# Review of a minibinder for a cysteine dioxygenase

The starting design was a 70-residue minibinder that lay with its first two helices against cysteine dioxygenase type I from Pseudonocardiaceae, possibly a single domain of that protein. No experiment lies behind this review: every structure and every effect on binding was computed.

Target sequence: MLPVRHLRRLVDDIAKSPEIWLSAVRFDLDHRYCLRLRRDDQHEVWLICWDIGQDTLLHDHGGSVGAFAIARGALMEDFGTINSATLRTRRHPTGTAVGFGADYLHNLVNVGMDPTISIHAYSPPLRVMNFYCWLPTGTHHLRAIECDTPEPDTTLLEAQAATLHQP

Starting binder: MKKSIAYRKLNAFGLKIGKEYGMDEDQLLLAKFRSFKEIKRNGIDVTKMTDKELEELANELESIFEEVAQ

Predicted starting complex, target first:
């Protein structure tokens, strides 16, 4: 497992080097487009392209630490840890780079006027993502999904989360 | 319709609403983020909506814009 500050520096450097990713940029109109740029035994790096309204559910990274950087556009984030009493919100404009530990929970969404491009790294490479929803009583675990991409199908979990919110 | 197409249409209606309230870019972004969360919390599937239904949804969410503008 690589240090978080190394991963943060790595994604920041890649995000600021468009020759690495620009020709690989694609946008899918239904879901995020994810392309693995790099992988070894210790880490992986992903290009993620967000059209407007594309998001993730609240999740962790199954014990991996990570980082992300905004190469173009912006993302809104709700974040905390599994034991947080409340989630906090922050905006990440172009040039932002963020590192996070194994207990980090977050969701990200592009609600801006333009498509967004971000660079993400995980150490070790992703194997599982846990998904949650936030209720007045705290975080509620929905499901662990075994995955080797940051874009597993969460359609059923989104419906489940909506049902759990009280009328 | 495709998810990003639906949200582009909602953004167009939201921009019109924000203009009526004299909102700046930061206010618009916050209102859109709160609107996005409200749509998800209520299980609304924008990909199943017509243009007219998306306009009606934007009008229902106008109160979020009004609240942020204050």

The binder's N-terminus and first helix ran along target loops bearing Leu29, Asp30, Asp51 to Asp55, Gly112 and Met113. Its second helix crossed the target's strands near Met76, Asp78 and Val109, covered target Val111 and reached a target helix at Glu158 and His165.

In each trial a script swapped binder residues in the baseline, the best design so far. Swaps were carried forward only when they improved on it.

## 1. Tyr7, Phe33 and Arg41

Asparagine in place of Tyr7, leucine in place of Phe33 and alanine in place of Arg41: a far worse predicted binder. On the second helix, Phe33 had covered target Met76, Asp78, Thr89, Val109 and Val111, whereas leucine reached only Met76 and Val111. The other swapped positions kept their partners, but binder Lys40 lost its salt bridge to target Glu158. Reduced coverage was a plausible cause, though no swap was isolated.

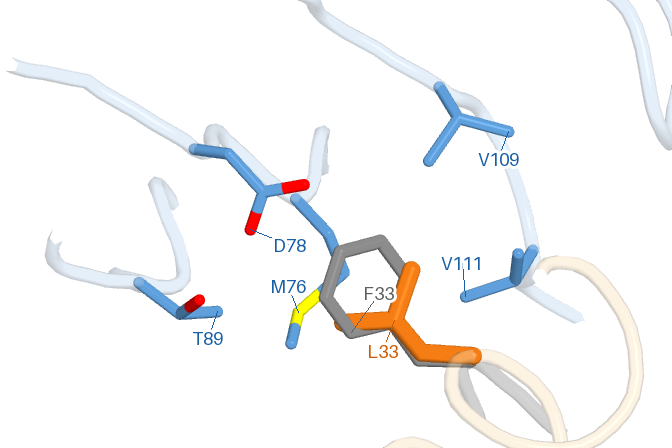
Leucine (new, orange) in place of Phe33 (old, gray), with target Met76, Asp78, Thr89, Val109 and Val111 in blue. These views use one predicted model apiece and draw its polar contacts as dashes; only those that persist from model to model count as bonds in the text.

## 2. Tyr7

The variant with valine in place of Tyr7 was predicted to bind less favorably than the baseline. Valine still touched target Ile52 and Gly53, but binder Ser4 lost its hydrogen bonds to the backbone of target Leu29, and binder Lys2 its salt bridge to target Asp30. A β-branched side chain may have unsettled this end of the first helix.

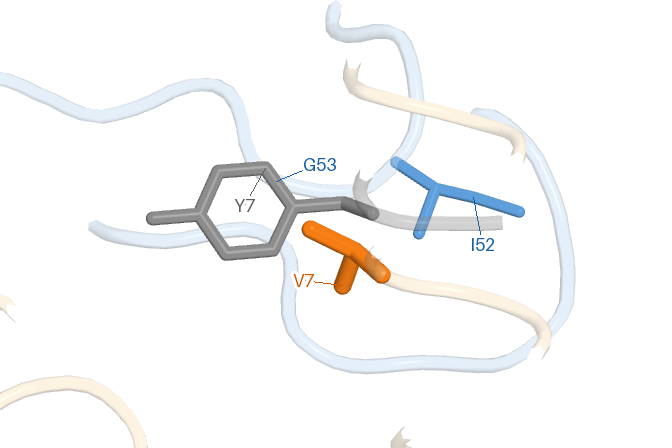
Valine in place of Tyr7, beside target Ile52 and Gly53.

## 3. Ser4 and Phe33

When alanine in place of Ser4 and threonine in place of Phe33 were introduced, predicted binding declined. Lacking a hydroxyl, alanine gave up side-chain hydrogen bonds to target Asp51 and the Leu29 backbone. Threonine only grazed target Met76 and Val111, and binder Leu29 and Lys32 stopped packing against that valine. Either swap could have been responsible.

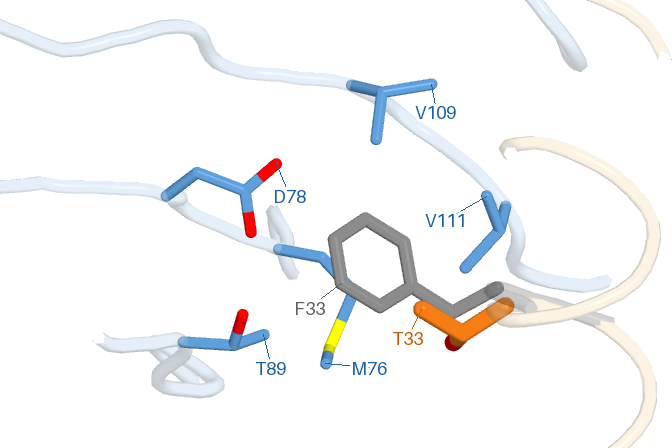
Threonine in place of Phe33, with target Met76, Asp78, Thr89, Val109 and Val111.

## 4. Asn11 and Leu15

Proline in place of Asn11 and methionine in place of Leu15: a much worse predicted binder, with no reliable placement on the target. Asn11 had hydrogen-bonded to the backbone of target Gly112 and rested against Met113, while Leu15 had no stable partner. Proline, which breaks a helix's backbone hydrogen bonding, was the likelier cause.

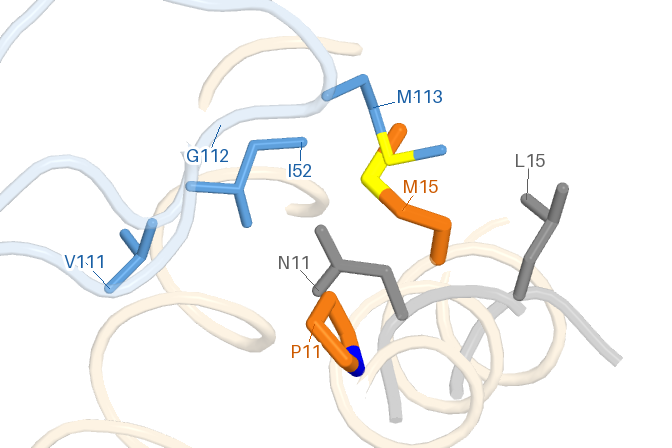
Proline in place of Asn11 and methionine in place of Leu15, laid onto the earlier pose near target Ile52, Val111, Gly112 and Met113.

## 5. Ile5, Asn11 and Leu15

The variant with phenylalanine in place of both Ile5 and Leu15, and aspartate in place of Asn11, was computed to bind far less favorably. Neither ring found a lasting contact. Aspartate cannot donate a hydrogen bond as asparagine does, and the bond to the target's Gly112 backbone disappeared. Binder Lys2 and Ser4 also lost polar links to target Asp30 and Leu29, so the damage may have had several sources.

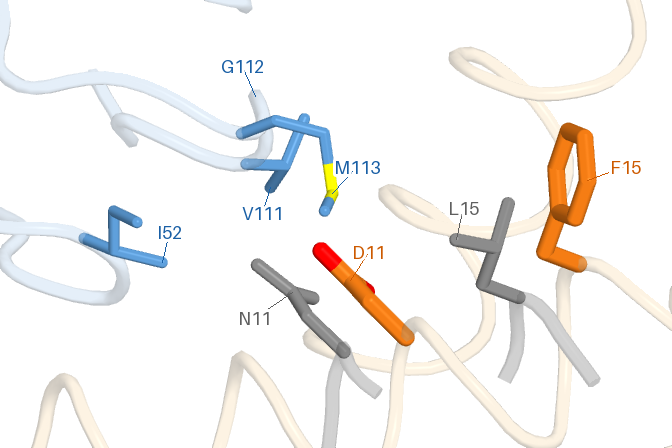
Aspartate in place of Asn11 and phenylalanine in place of Leu15, near target Ile52, Val111, Gly112 and Met113.

## 6. Lys37 and Arg41

With arginine in place of Lys37 and threonine in place of Arg41, predicted binding held about steady. On the second helix, arginine preserved the positive charge and the salt bridge to target Asp78. Threonine, though short and neutral, still lay against target His165.

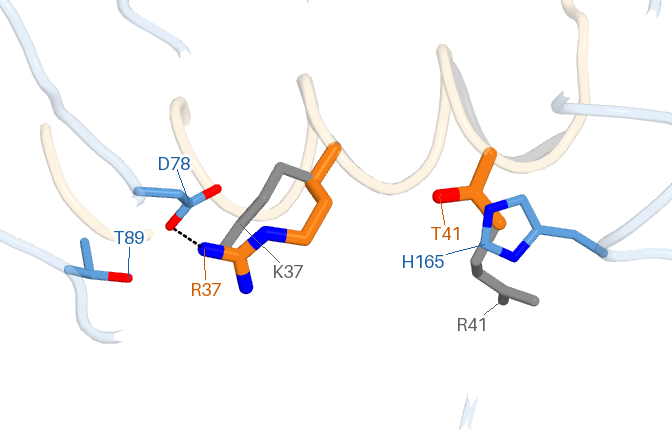
Arginine in place of Lys37 and threonine in place of Arg41, with target Asp78, Thr89 and His165.

## 7. Arg41

Asparagine in place of Arg41: essentially no change in predicted binding. The amide kept the packing against target His165 and added a hydrogen bond to it. This position apparently needed neither length nor charge, and the extra bond brought no clear benefit.

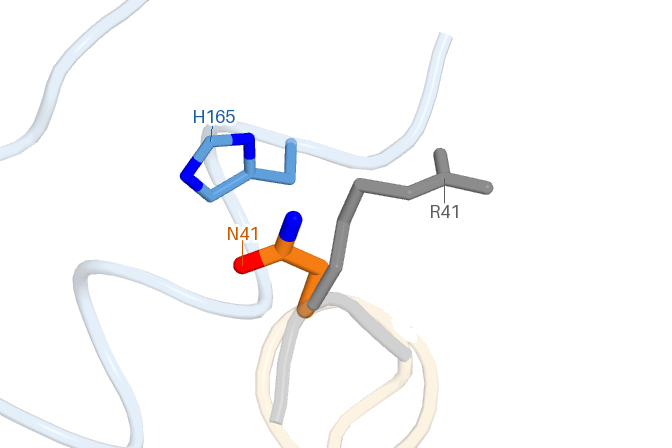
Asparagine in place of Arg41, beside target His165.

## 8. Lys3, Phe33 and Arg41

The variant with arginine in place of both Lys3 and Phe33, and lysine in place of Arg41, was predicted to bind far less favorably and had no dependable pose. The swaps at positions 3 and 41 conserved charge. Suspicion therefore fell on position 33, where a charged group replaced a ring that had covered the target's nonpolar Met76, Val109 and Val111.

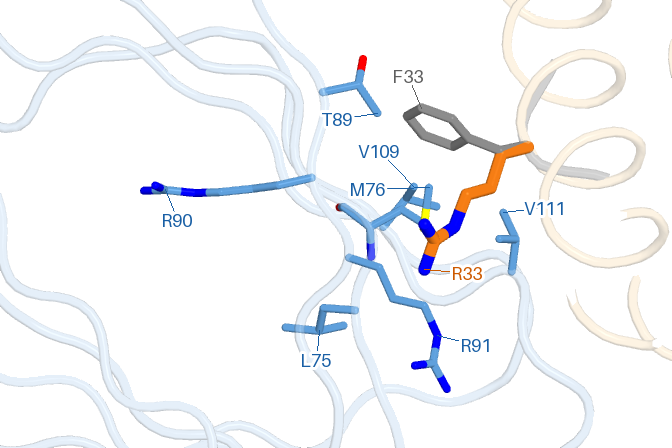
Arginine in place of Phe33, laid onto the earlier pose near target Met76, Thr89, Arg91, Val109 and Val111.

## 9. Tyr7

When serine was introduced in place of Tyr7, computed binding stayed about level. Serine touched target Ile52 but no longer Gly53. The ring thus seemed dispensable, and valine's earlier penalty more likely reflected the disturbed N-terminal contacts than lost bulk.

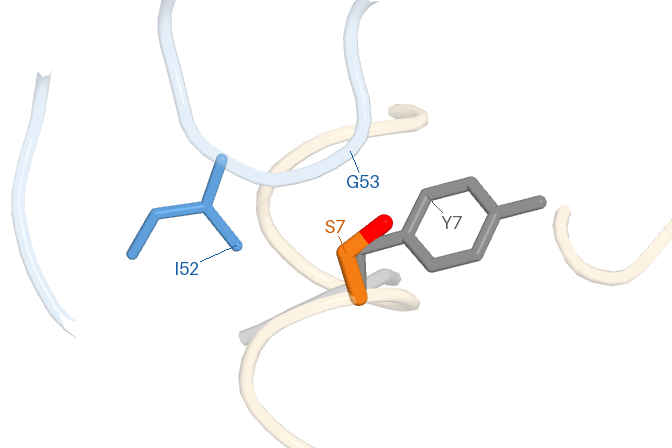
Serine in place of Tyr7, with target Ile52 and Gly53.

## 10. Lys3, Lys19 and Lys32

Leucine in place of both Lys3 and Lys32, and glutamate in place of Lys19: a better predicted binder. Position 3 traded its salt bridge with target Asp55 for packing and a backbone hydrogen bond with target Asp30. Leu32 offered target Val111 a nonpolar neighbor but lost lysine's hydrogen bond to its backbone, and Glu19 made no consistent contact.

Elsewhere, binder Asn11 gained a bond to that Val111 backbone, Leu15 met target Met113 and Glu25 paired with target Arg91, although binder Leu29 left Val111. No single swap could be credited, and all three entered the baseline.

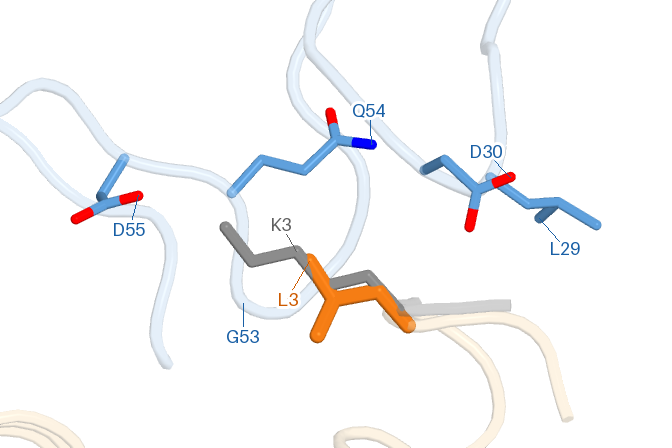
Leucine in place of Lys3, with target Leu29, Asp30, Gly53, Gln54 and Asp55.

## 11. Leu3 and Phe36

The variant with isoleucine in place of both Leu3 and Phe36 was computed to bind less favorably than the new baseline. Ile3 still touched target Asp30, without the backbone hydrogen bond. On the second helix, Phe36 had spanned target Gly53, Asp55, Val109 and Val111, and isoleucine held none of them, probably the larger loss.

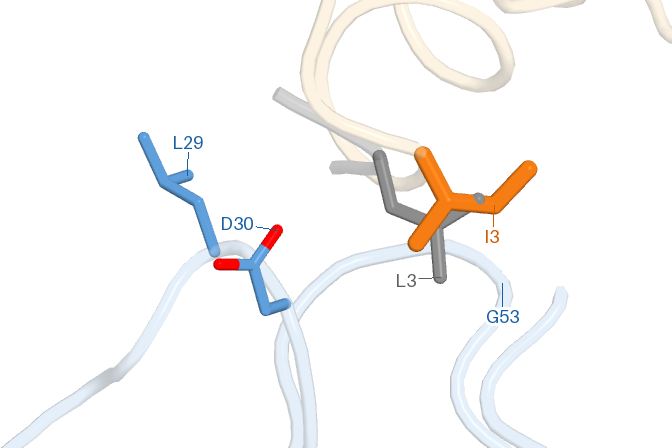
Isoleucine in place of Leu3, near target Leu29, Asp30 and Gly53.

## 12. Ser4, Leu30 and Arg41

With glutamine in place of Ser4, glutamate in place of Leu30 and histidine in place of Arg41, predicted binding weakened. Glutamine lost serine's hydrogen bonds to the backbone of target Leu29 and Ile52, and binder Lys2 and Leu3 lost their links to target Asp30. Glu30 stayed marginal and His41 still met target His165, which pointed toward position 4.

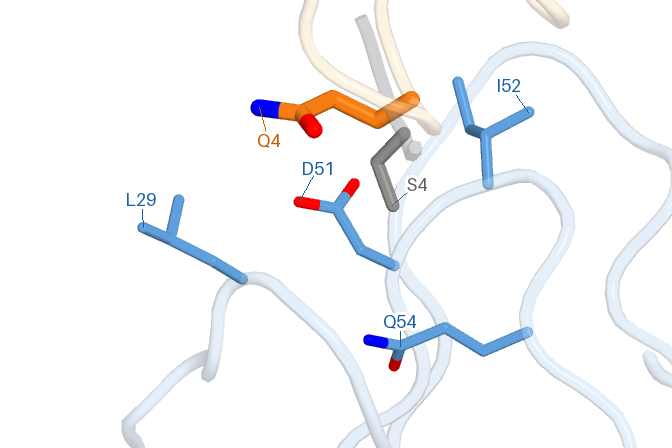
Glutamine in place of Ser4, with target Leu29, Asp51, Ile52 and Gln54.

## 13. Leu3, Glu25 and Phe33

Tyrosine in place of Leu3, valine in place of Glu25 and tryptophan in place of Phe33: a far worse predicted binder. The pose moved, with Tyr3 off target Asp30 and Val25 unable to pair with target Arg91. Tryptophan kept target Val109 and Val111 but left Met76, Asp78 and Thr89 for Asp55. The larger ring may have fitted poorly, though the other swaps also cost contacts.

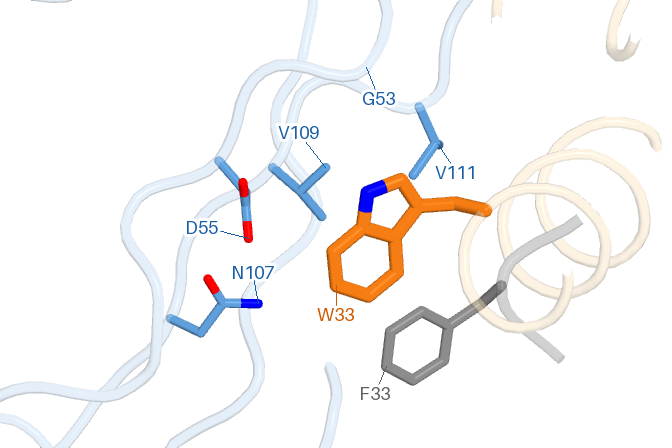
Tryptophan in place of Phe33, with the old binder laid onto the new pose, near target Gly53, Asp55, Asn107, Val109 and Val111.

## 14. Phe36

In simulations, the variant with only isoleucine in place of Phe36 was predicted to bind less favorably than the baseline. Isoleucine again lost the ring's contacts, the binder shifted, and its Glu25 separated from target Arg91. This swap could by itself account for the decline in trial 11. Hydrophobicity was apparently insufficient without the reach and flat face of the ring.

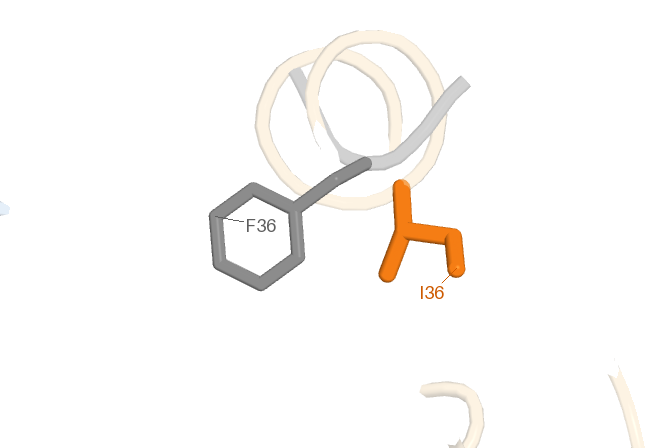
Isoleucine in place of Phe36, with the old binder laid onto the new pose and no target residue near enough to draw.

## 15. Lys2, Ile5 and Lys40

When arginine in place of Lys2, valine in place of Ile5 and leucine in place of Lys40 were introduced, predicted binding fell sharply. Arginine kept the charge but not the salt bridge to target Asp30. The shorter valine lost target Leu29, and uncharged Leu40 could not pair with target Asp55. Both ends of the interface suffered, so the cause could not be narrowed further.

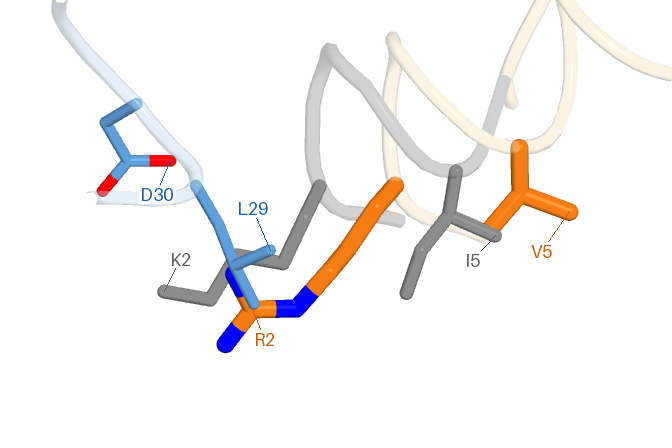
Arginine in place of Lys2 and valine in place of Ile5, beside target Leu29 and Asp30.

## 16. Ser4, Tyr7 and Phe33

Valine in place of Ser4, leucine in place of Tyr7 and glutamine in place of Phe33: a much poorer predicted binder. Valine lost all of serine's hydrogen bonds, and leucine retained only target Ile52. Glutamine hydrogen-bonded to target Asp78 but gave up Thr89 and Val109. One new polar contact apparently could not offset the combined losses.

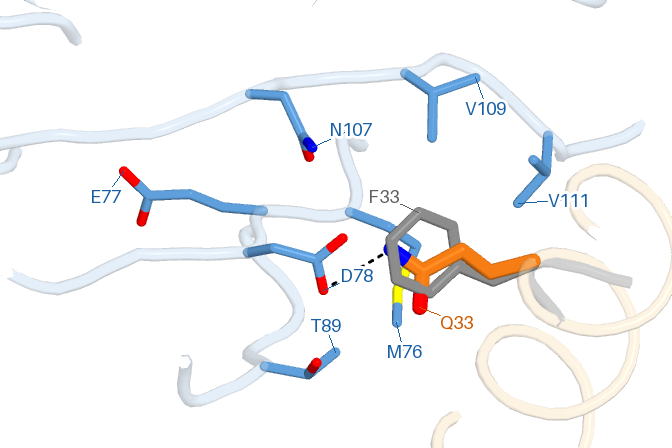
Glutamine in place of Phe33, with target Met76, Glu77, Asp78, Thr89, Asn107, Val109 and Val111.

## 17. Ala12

The variant with glutamate in place of Ala12 was predicted to bind more favorably and became the baseline. On the first helix, alanine had only brushed target Met113, while glutamate packed against it, presumably through its longer carbon chain. Binder Lys37 also settled against target Asp78. No new salt bridge appeared, so the contacts gave no clear role to the charge.

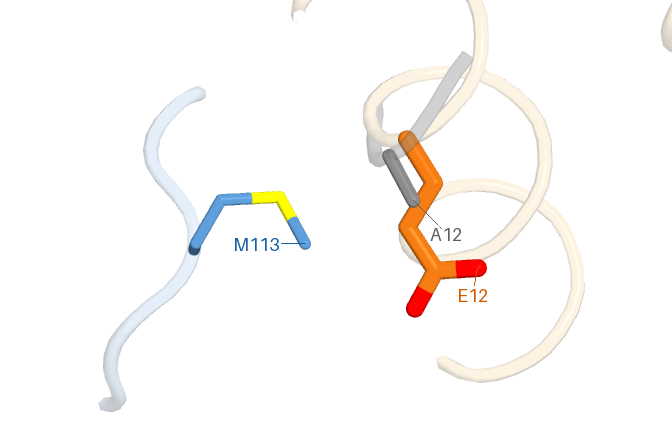
Glutamate in place of Ala12, beside target Met113.

## 18. Gly14 and Leu29

With leucine in place of Gly14 and phenylalanine in place of the binder's Leu29, predicted binding improved, and both swaps were kept. Leu29 had packed only against target Arg91, whereas the ring also covered target Met76, Val111 and Gly112. That wider coverage was the likelier source of the gain, which came even though binder Glu12 lost target Met113. Leu14 made no regular contact but may have steadied the first helix.

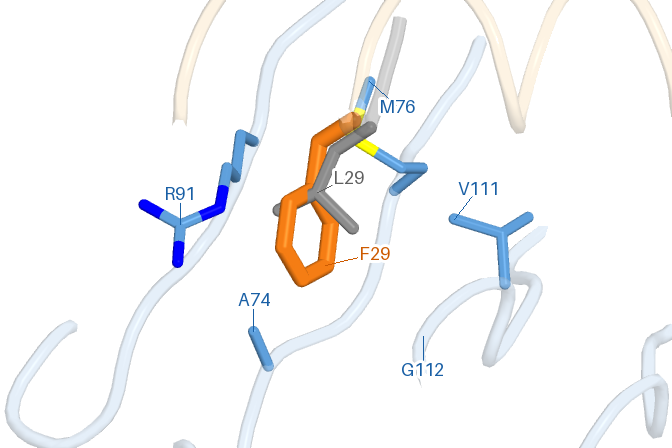
Phenylalanine in place of binder Leu29, with target Ala74, Met76, Arg91, Val111 and Gly112.

## 19. Ser4

Methionine in place of Ser4: a worse predicted binder. Serine had hydrogen-bonded to target Gln54 and to the backbone of target Leu29 and Ile52. Methionine merely packed against target Asp51 and Ile52, and binder Leu3 came away from target Leu29 and Asp30. This isolated swap suggested that a small hydroxyl side chain held the start of the helix between the two loops.

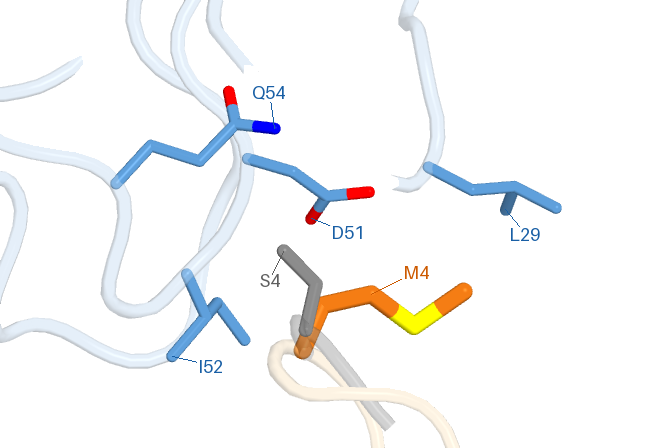
Methionine in place of Ser4, with target Leu29, Asp51, Ile52 and Gln54.

## The best design and what the target wants

The best design came from trial 18 and carried Leu3, Glu12, Leu14, Glu19, Phe29 and Leu32. It was predicted to bind far better than the starting design, with a confidently modelled interface.

Final binder: MKLSIAYRKLNEFLLKIGEEYGMDEDQLFLALFRSFKEIKRNGIDVTKMTDKELEELANELESIFEEVAQ

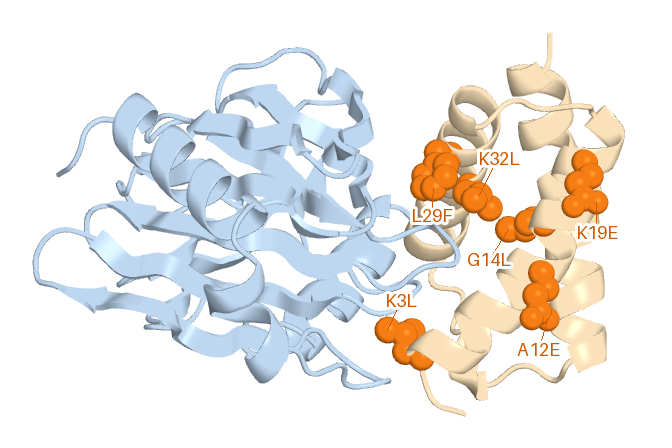
The final complex, with the target pale blue, the binder pale orange and side chains that differ from the start as orange spheres.

The predictions favored a nonpolar face on the second helix, with Phe29, Leu32, Phe33 and Phe36 gathered around target Val111 and extending to Met76 and Val109. The evidence was most direct for Phe36. Every variant that replaced Phe33 fared worse, but each carried other swaps.

On the first helix, they favored a small hydrogen-bonding serine at position 4, an amide donor at 11 and glutamate over alanine at 12, with Leu3, Ile5 and Leu15 supplying packing. Around the edge, the best design matched charges: binder Lys2 with target Asp30, Glu25 with target Arg91, Lys37 with target Asp78, and Lys40 with target Asp55 and Glu158. Position 41 accepted smaller polar residues, and position 7 accepted serine.

The models argued against valine at position 7, bulk at 4 and isoleucine at 36. Less directly, they discouraged proline or aspartate at 11, smaller, larger or charged side chains at 33, and swaps that broke the edge salt bridges at 2, 25 or 40.